Mutating a nanobody against an Arm DNA-binding domain-containing protein

The target is an Arm DNA-binding domain-containing protein from Chitinophagaceae.

Target sequence: MCKCSKIRRDGTSLIFIQYCYTSDKRTLLNTEVAIPPAYWKRSRIAANLPEIFGDPEALNKRLKAMLRIVEDIISHAVQKKIIDLLTFVKGTFKPDVGEKML

Starting nanobody: QVQLQESGGGLVQAGGSLRLSCAASGSIDDFDINGWYRQAPGKEREFVAAIYSRGVTQYADSVKGRFTISRDNAKNTVYLQMNSLKPEDTAVYYCAVIPMFLGEPDYWGQGTQVTVSS

Backbone model:
């Protein structure tokens, strides 16, 4: 497992959601949210995130909305008996789901 | 930072039932995935069941209809109710907490032995 995303030239790292069906197979879902790693606290963006990187409350809302949508995709795939859950979840996830919630 | 402790394993006759518990300590995120995996001697560890933060459940085909995963958030405990047990269910059962965000390690319990005799 990669311990962290690559740090970009602006000092930020992309936040990824991971979905795992088995212990050794995972798919990574790009949220397109990027912040400096120092402000990532256990599953949320710290409240003291510098304003130039965005509003931490709004960004955390987007991330939470994305997780809920991922769970809905999984629930749908299970209900429809989709054979390759990892591929289906990856192909269905759209990083702009937070915009739908606005 | 999360420690997991399984309990409830043991020896049971085919057709019997067991309930496994997984108590968690430390900081667990609301969105972490709670799961059960098992490993029989000489085989790879395989997925058994998972429960997601909103209560969505997922099961391996081999256990659907016989096993039920549930969670008590107040006790920070996840359960696996295993009914109609078969000898092929014999394995070490592991609970796991799998963070939904990359960068956090997976957390695993030490395992509890389930042995189903014919």
């Amino acid at each position: 497992m990669c311990k962290c995303s690559k740090i970009r030239r602006d000092g930020t790292s992309l936040i990824f959601i991971q979905y795992c069906y088995t212990s050794d197979k995972r798919t990574l879902l790009n949220t397109e949210v990027a912040i400096p790693p120092a402000y990532w606290k256990r599953s949320r963006i710290a409240a003291n995130l510098p304003e130039i990187f965005g509003d931490p409350e709004a960004l955390n809302k987007r991330l939470k909305a994305m997780l809920r949508i991922v769970e809905d995709i999984i629930s749908h795939a299970v209900q429809k008996k989709i054979i390759d859950l990892l591929t289906f979840v990856k192909g269905t996830f759209k990083p702009d789901v937070g915009e739908k919630m606005l | 930072q999360v420690q997991l402790q399984e309990s409830g394993g043991g020896l049971v006759q085919a057709g019997g039932s067991l309930r496994l518990s997984c108590a968690a300590s430390g900081s667990i995120d609301d969105f972490d995935i709670n799961g059960w995996y098992r490993q029989a001697p000489g085989k790879e560890r395989e997925f058994v069941a998972a429960i997601y933060s909103r209560g969505v459940t997922q099961y391996a085909d081999s256990v659907k209809g016989r096993f039920t995963i549930s969670r008590d958030n107040a006790k920070n405990t996840v359960y696996l109710q295993m009914n109609s047990l078969k000898p092929e269910d014999t394995a070490v059962y592991y609970c796991a907490v799998i963070p939904m965000f990359l960068g956090e390690p997976d957390y695993w319990g030490q395992g509890t032995q389930v042995t189903v005799s014919s």

Every structure and binding outcome here is predicted, and none is measured.

Problem: With the starting nanobody as the baseline, what do Asp29→Glu in CDR1 and Phe101→Asn in CDR3 do?

Solution: Predicted binding is weaker. In the baseline, Asp29 hydrogen-bonds to target Ser43, and Phe101 sits among the target's Ile15, Ile17, Trp40, Ser43, Leu63 and Leu67. The candidate cannot be placed reliably, but small, polar asparagine probably suits this largely hydrophobic pocket poorly.

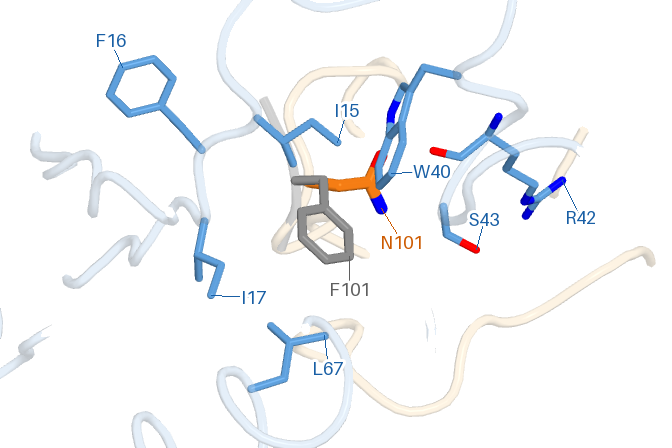
Phe101→Asn, with the old side chain gray, the new one orange, and target residues including Ile15, Ile17 and Trp40 blue. Each close-up shows one of several predicted models, with close polar atoms joined by dashes; the description keeps to bonds found in a majority of the models.

Problem: How does Phe101→Leu fare alongside Gln58→Glu in CDR2?

Solution: The pair is predicted to be tolerated, without gain, so the baseline stays. Glu58 preserves the hydrogen bond to target Tyr19. Leu101 reaches less of the pocket but still meets target Trp40, Ser43 and Leu67, which may be enough.

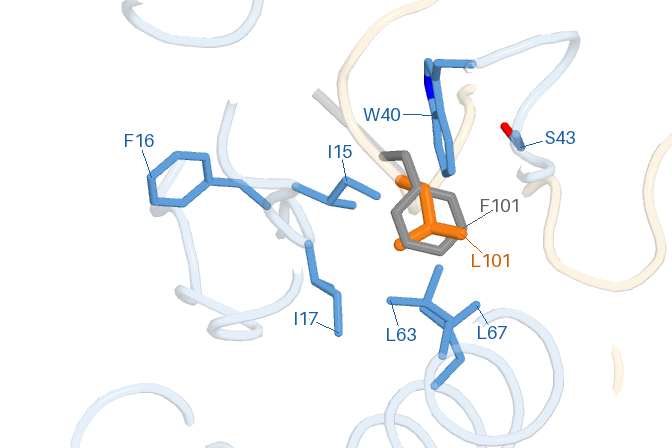
Phe101→Leu beside target Trp40, Ser43 and Leu67.

Problem: What follows from Phe31→Ile in CDR1 and Arg54→Asp in CDR2?

Solution: Predicted affinity is far lower. Phe31 originally rests against target Lys64 and Leu67, while Arg54 hydrogen-bonds to target Arg68 and Glu71 and forms a salt bridge with Asp72 on the same helix. No dependable arrangement emerges, but those acidic residues would plausibly repel an aspartate.

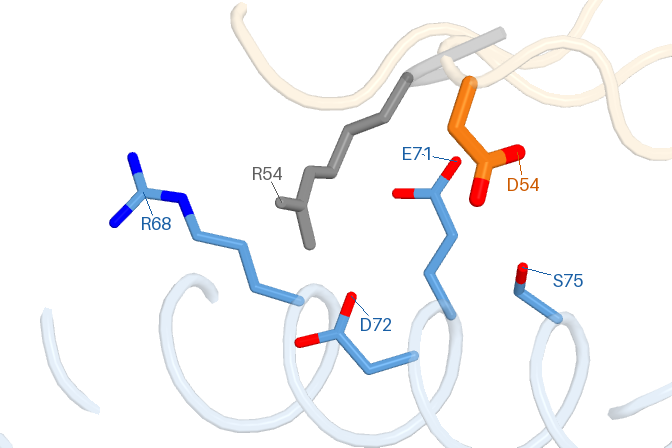
Arg54→Asp near target Arg68, Glu71 and Asp72.

Problem: What happens with Phe31→Glu and Phe101→Ile?

Solution: This candidate scores about level with the baseline and is not kept. Glu31 makes a salt bridge with target Lys64, and Ile101 retains contact with target Trp40 and Leu67. The pocket appears to accept a hydrophobic side chain without a ring.

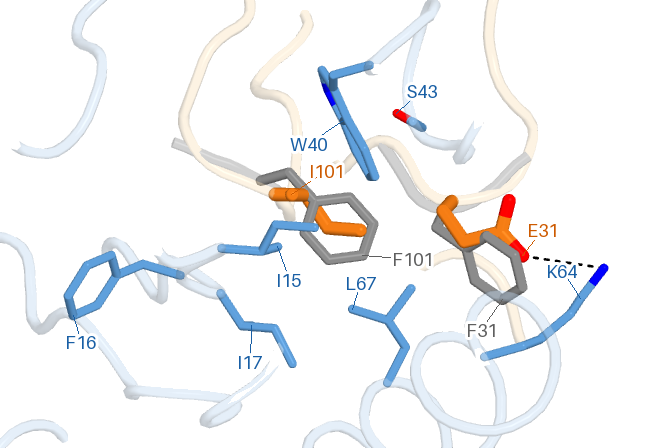
Phe101→Ile and Phe31→Glu with target Trp40, Lys64 and Leu67.

Problem: How do Arg54→Leu and Phe101→Arg affect binding?

Solution: They are expected to reduce affinity sharply, and the binding geometry is uncertain. Leucine cannot form the salt bridge to target Asp72, and arginine brings charge to a hydrophobic site. Either could be responsible.

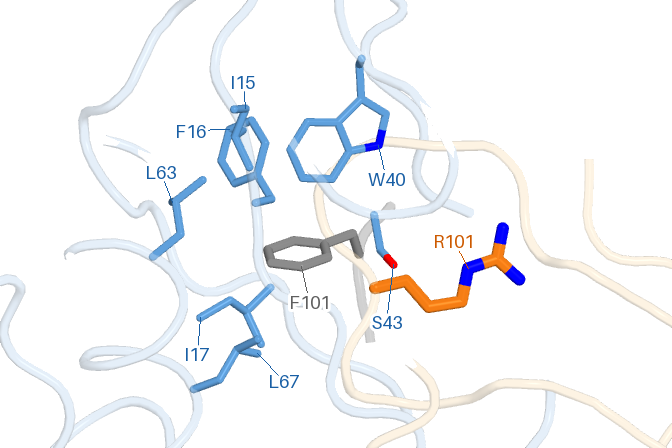
Phe101→Arg with target Ile15, Trp40 and Leu67.

Problem: What comes of Arg54→Glu with Gly103→Ser in CDR3?

Solution: The candidate scores below the baseline. Where Gly103 only grazes the target, Ser103 hydrogen-bonds to its Lys3 and Trp40. However, Glu54 loses the salt bridge and puts negative charge beside target Glu71, which seems to outweigh those additions.

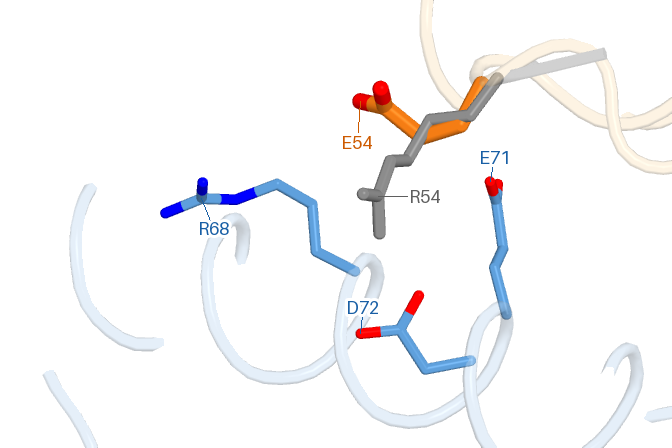
Arg54→Glu beside target Arg68, Glu71 and Asp72.

Problem: Within CDR2, what do Tyr52→Ala and Arg54→Val do?

Solution: They are predicted to be damaging. Tyr52 normally lies against target Tyr19 and Ile74. The new contacts are unresolved, but alanine probably leaves a gap there, and valine cannot replace arginine's charge.

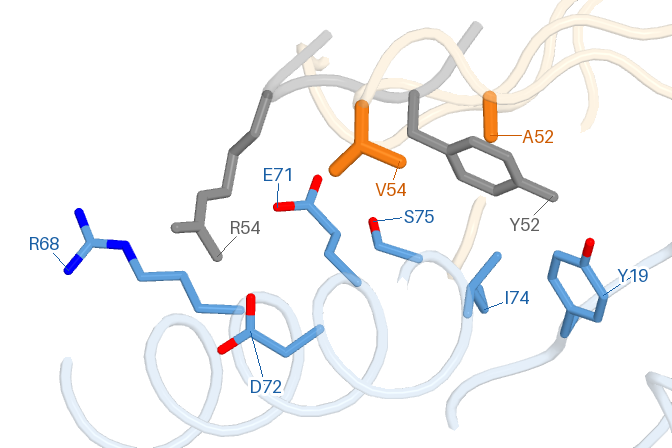
Arg54→Val and Tyr52→Ala with target Tyr19, Asp72 and Ile74.

Problem: What about Tyr52→Lys and Arg54→Tyr?

Solution: Predicted binding is weaker, with no trustworthy placement. Lysine supplies a positive charge, but at a position that faces hydrophobic surface, so it may be no substitute for the binder's Arg54.

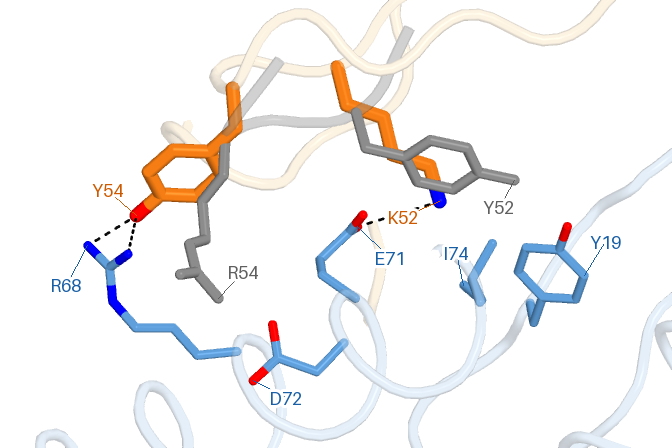
Arg54→Tyr and Tyr52→Lys with target Tyr19, Asp72 and Ile74.

Problem: How do Val56→Gly in CDR2 and Leu102→Pro in CDR3 fare?

Solution: Predicted affinity is lower. In the baseline, Val56 touches target Ser75, while Leu102 contacts target Leu28 and pairs backbone to backbone with the target's strand at Phe16. The new complex is uncertain, but proline lacks an amide hydrogen and may disrupt that pairing, while glycine removes a side chain.

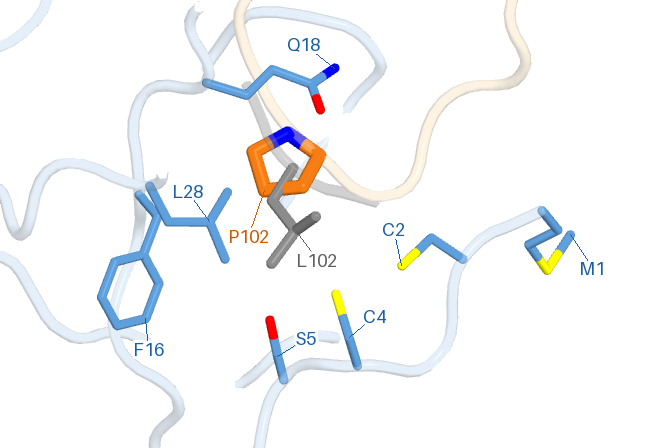
Leu102→Pro near target Phe16, Gln18 and Leu28.

Problem: What is the effect of Ile98→Gln and Met100→Gln in CDR3?

Solution: Predicted affinity is essentially unchanged, and the baseline stands. Binder position 98 only brushes the target either way. Gln100 loses contact with target Val70 but keeps target Leu67 and the backbone bond to target Gln18, which may matter more.

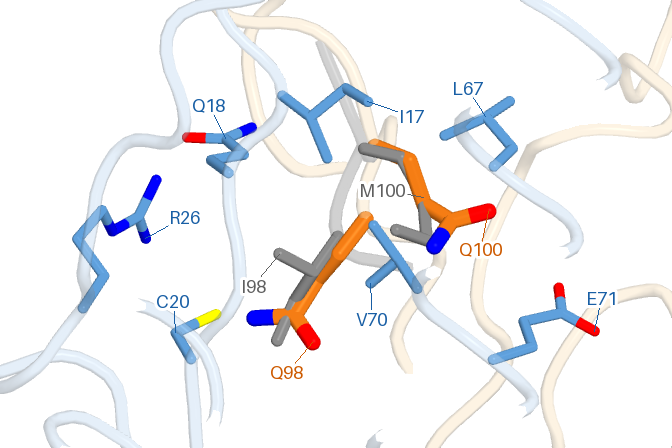
Met100→Gln and Ile98→Gln with target Gln18, Cys20, Leu67 and Val70.

Problem: Do Val56→Ser and Gln58→Thr change anything?

Solution: Predicted binding holds steady, and neither mutation is adopted. Ser56 gains hydrogen bonds to target Glu71, while the shorter Thr58 gives up the one to target Tyr19. The effects may cancel.

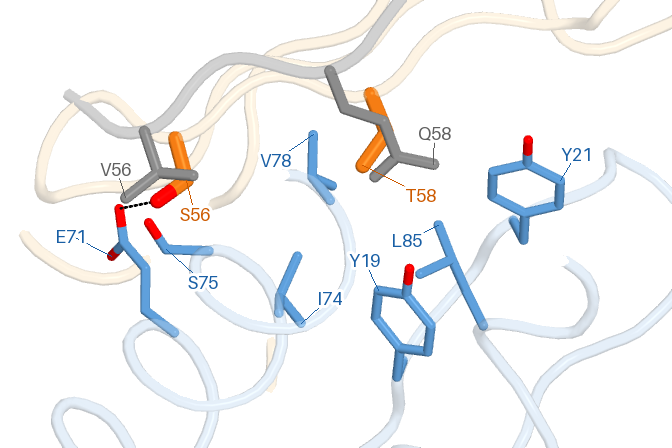
Gln58→Thr and Val56→Ser with target Tyr19, Glu71 and Ser75.

Problem: What results from Tyr52→Phe and Leu102→Thr?

Solution: The pair is predicted to be advantageous, making this candidate the baseline. Phe52 still meets target Tyr19 and Ile74, so the hydroxyl seems dispensable. Thr102 keeps the strand pairing, adds a hydrogen bond to the backbone of target Phe16, and contacts target Gln18 in place of Leu28. Threonine suits strands and may explain the gain, though neither mutation is tested alone.

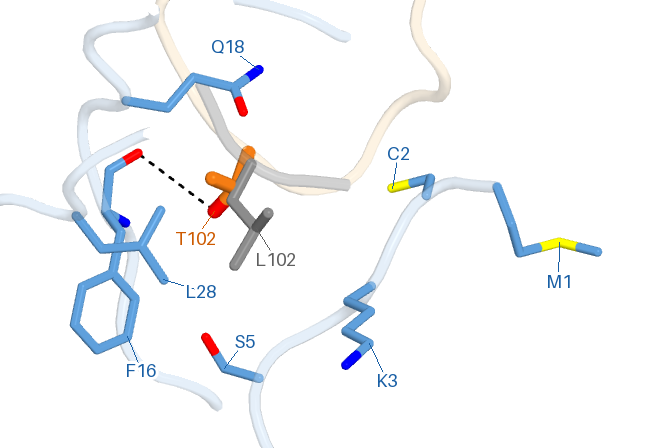
Leu102→Thr beside target Phe16, Gln18 and Leu28.

Problem: On this baseline, what do Phe31→Ser and Thr102→Ser do?

Solution: The candidate scores about the same and is set aside. Ser31 hardly reaches the target, and Ser102 keeps the backbone pairing but loses the extra bond to target Phe16. A new salt bridge from binder Asp30 to target Lys64 may compensate.

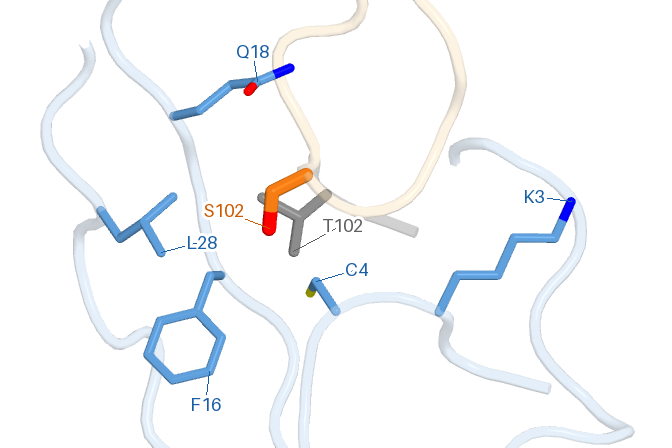
Thr102→Ser beside target Phe16 and Gln18.

Problem: How does Ile33→Tyr in CDR1 fare with Val56→Thr?

Solution: Together they are expected to enhance affinity greatly, and both join the baseline. Ile33 has no stable contact, whereas Tyr33 reaches the backbone of target Cys20 with a hydrogen bond. Thr56 keeps valine's contact with target Ser75 and hydrogen-bonds to target Glu71, as does the backbone of binder Gly55. Elsewhere, binder Thr102 gains a backbone bond to target Trp40, and binder Asp29 lets go of target Ser43. The added bonds probably drive the gain, but the credit cannot be divided.

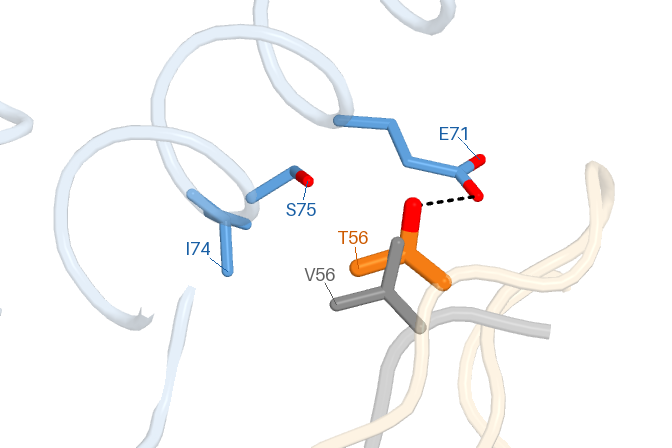
Val56→Thr with target Glu71, Ile74 and Ser75.

Problem: What happens with Tyr33→Ser and Arg54→Ile?

Solution: This candidate scores far below the new baseline. Ser33 loses the bond to target Cys20, and Ile54 loses those to target Arg68 and Asp72. Binder Gly55 and Thr56 also stop bonding to target Glu71, suggesting a wider loosening of CDR2.

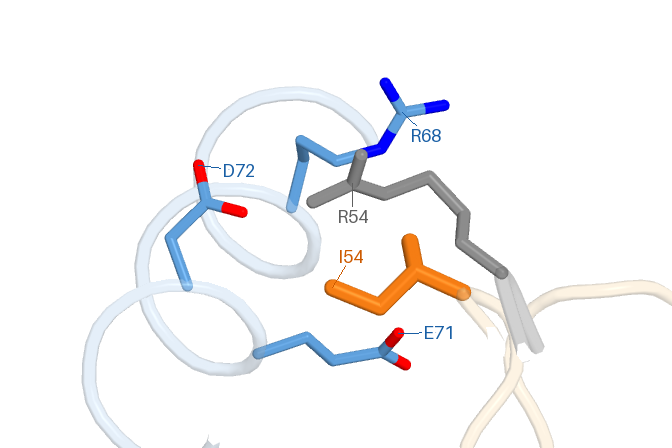
Arg54→Ile near target Arg68, Glu71 and Asp72.

Problem: What do Asp30→Ser in CDR1 and Ile98→Gln do?

Solution: They are expected to reduce affinity. Ser30 forfeits aspartate's salt bridge with target Arg42, and binder Thr102 loses its bond to target Trp40. Gln98 touches target Cys20 as isoleucine does and is tolerated in an earlier pair, so the lost charge is the likelier cause.

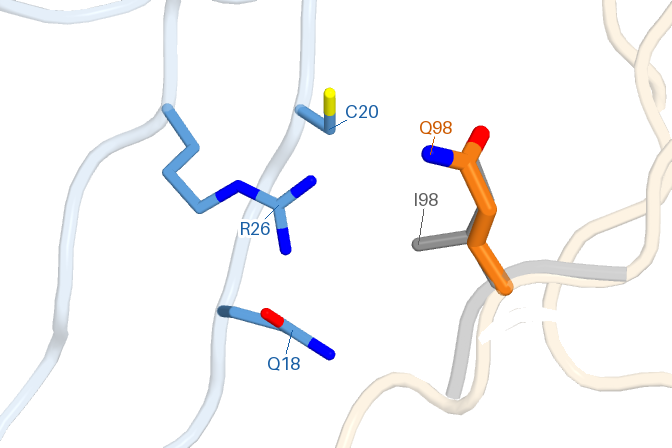
Ile98→Gln with target Gln18, Cys20 and Arg26.

Problem: How do Arg54→Tyr and Met100→Asn compare with the baseline?

Solution: Predicted binding is weaker. Asn100 keeps methionine's contacts with target Gln18 and Leu67. Tyr54 lies along the helix but lacks arginine's bonds to target Arg68 and Asp72, which packing apparently cannot replace. Binder Thr102 also loses its bond to target Trp40.

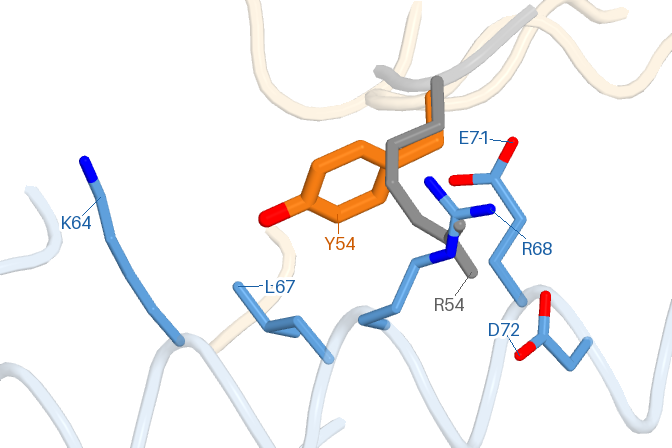
Arg54→Tyr beside target Leu67, Arg68, Glu71 and Asp72.

The best design carries Ile33→Tyr, Tyr52→Phe, Val56→Thr and Leu102→Thr. It scores far above the start, and its interface is modelled with moderate confidence.

Final sequence: QVQLQESGGGLVQAGGSLRLSCAASGSIDDFDYNGWYRQAPGKEREFVAAIFSRGTTQYADSVKGRFTISRDNAKNTVYLQMNSLKPEDTAVYYCAVIPMFTGEPDYWGQGTQVTVSS

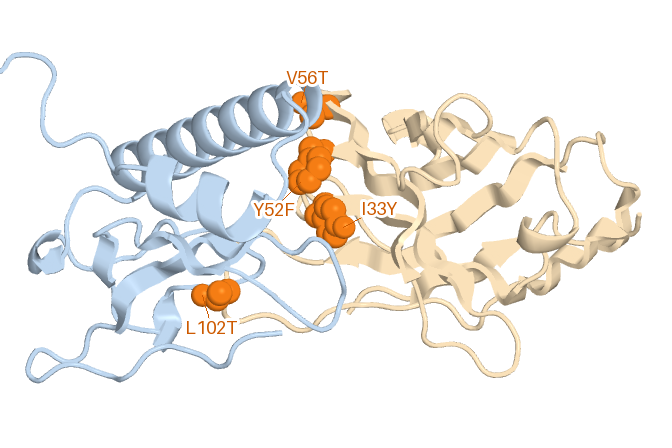
The final complex, with the target pale blue, the binder pale orange and the mutated side chains as orange spheres.

The predictions favor a binder that holds the target's helix with CDR2 and its strand with CDR3, although every inference rests on paired mutations. In CDR2, they favor an aromatic ring at 52, Arg54 opposite target Asp72, and Thr56 bonding to target Glu71. In CDR3, they favor backbone pairing at 100 and 102, a small hydroxyl side chain at 102, and a hydrophobic one at 101. In CDR1, Tyr33 and an acidic residue at 30 appear useful, while position 31 is more forgiving.

The changes they disfavor are replacing the binder's Arg54, shortening Tyr33, removing the ring at 52, putting a polar or charged residue at 101, and placing proline at 102.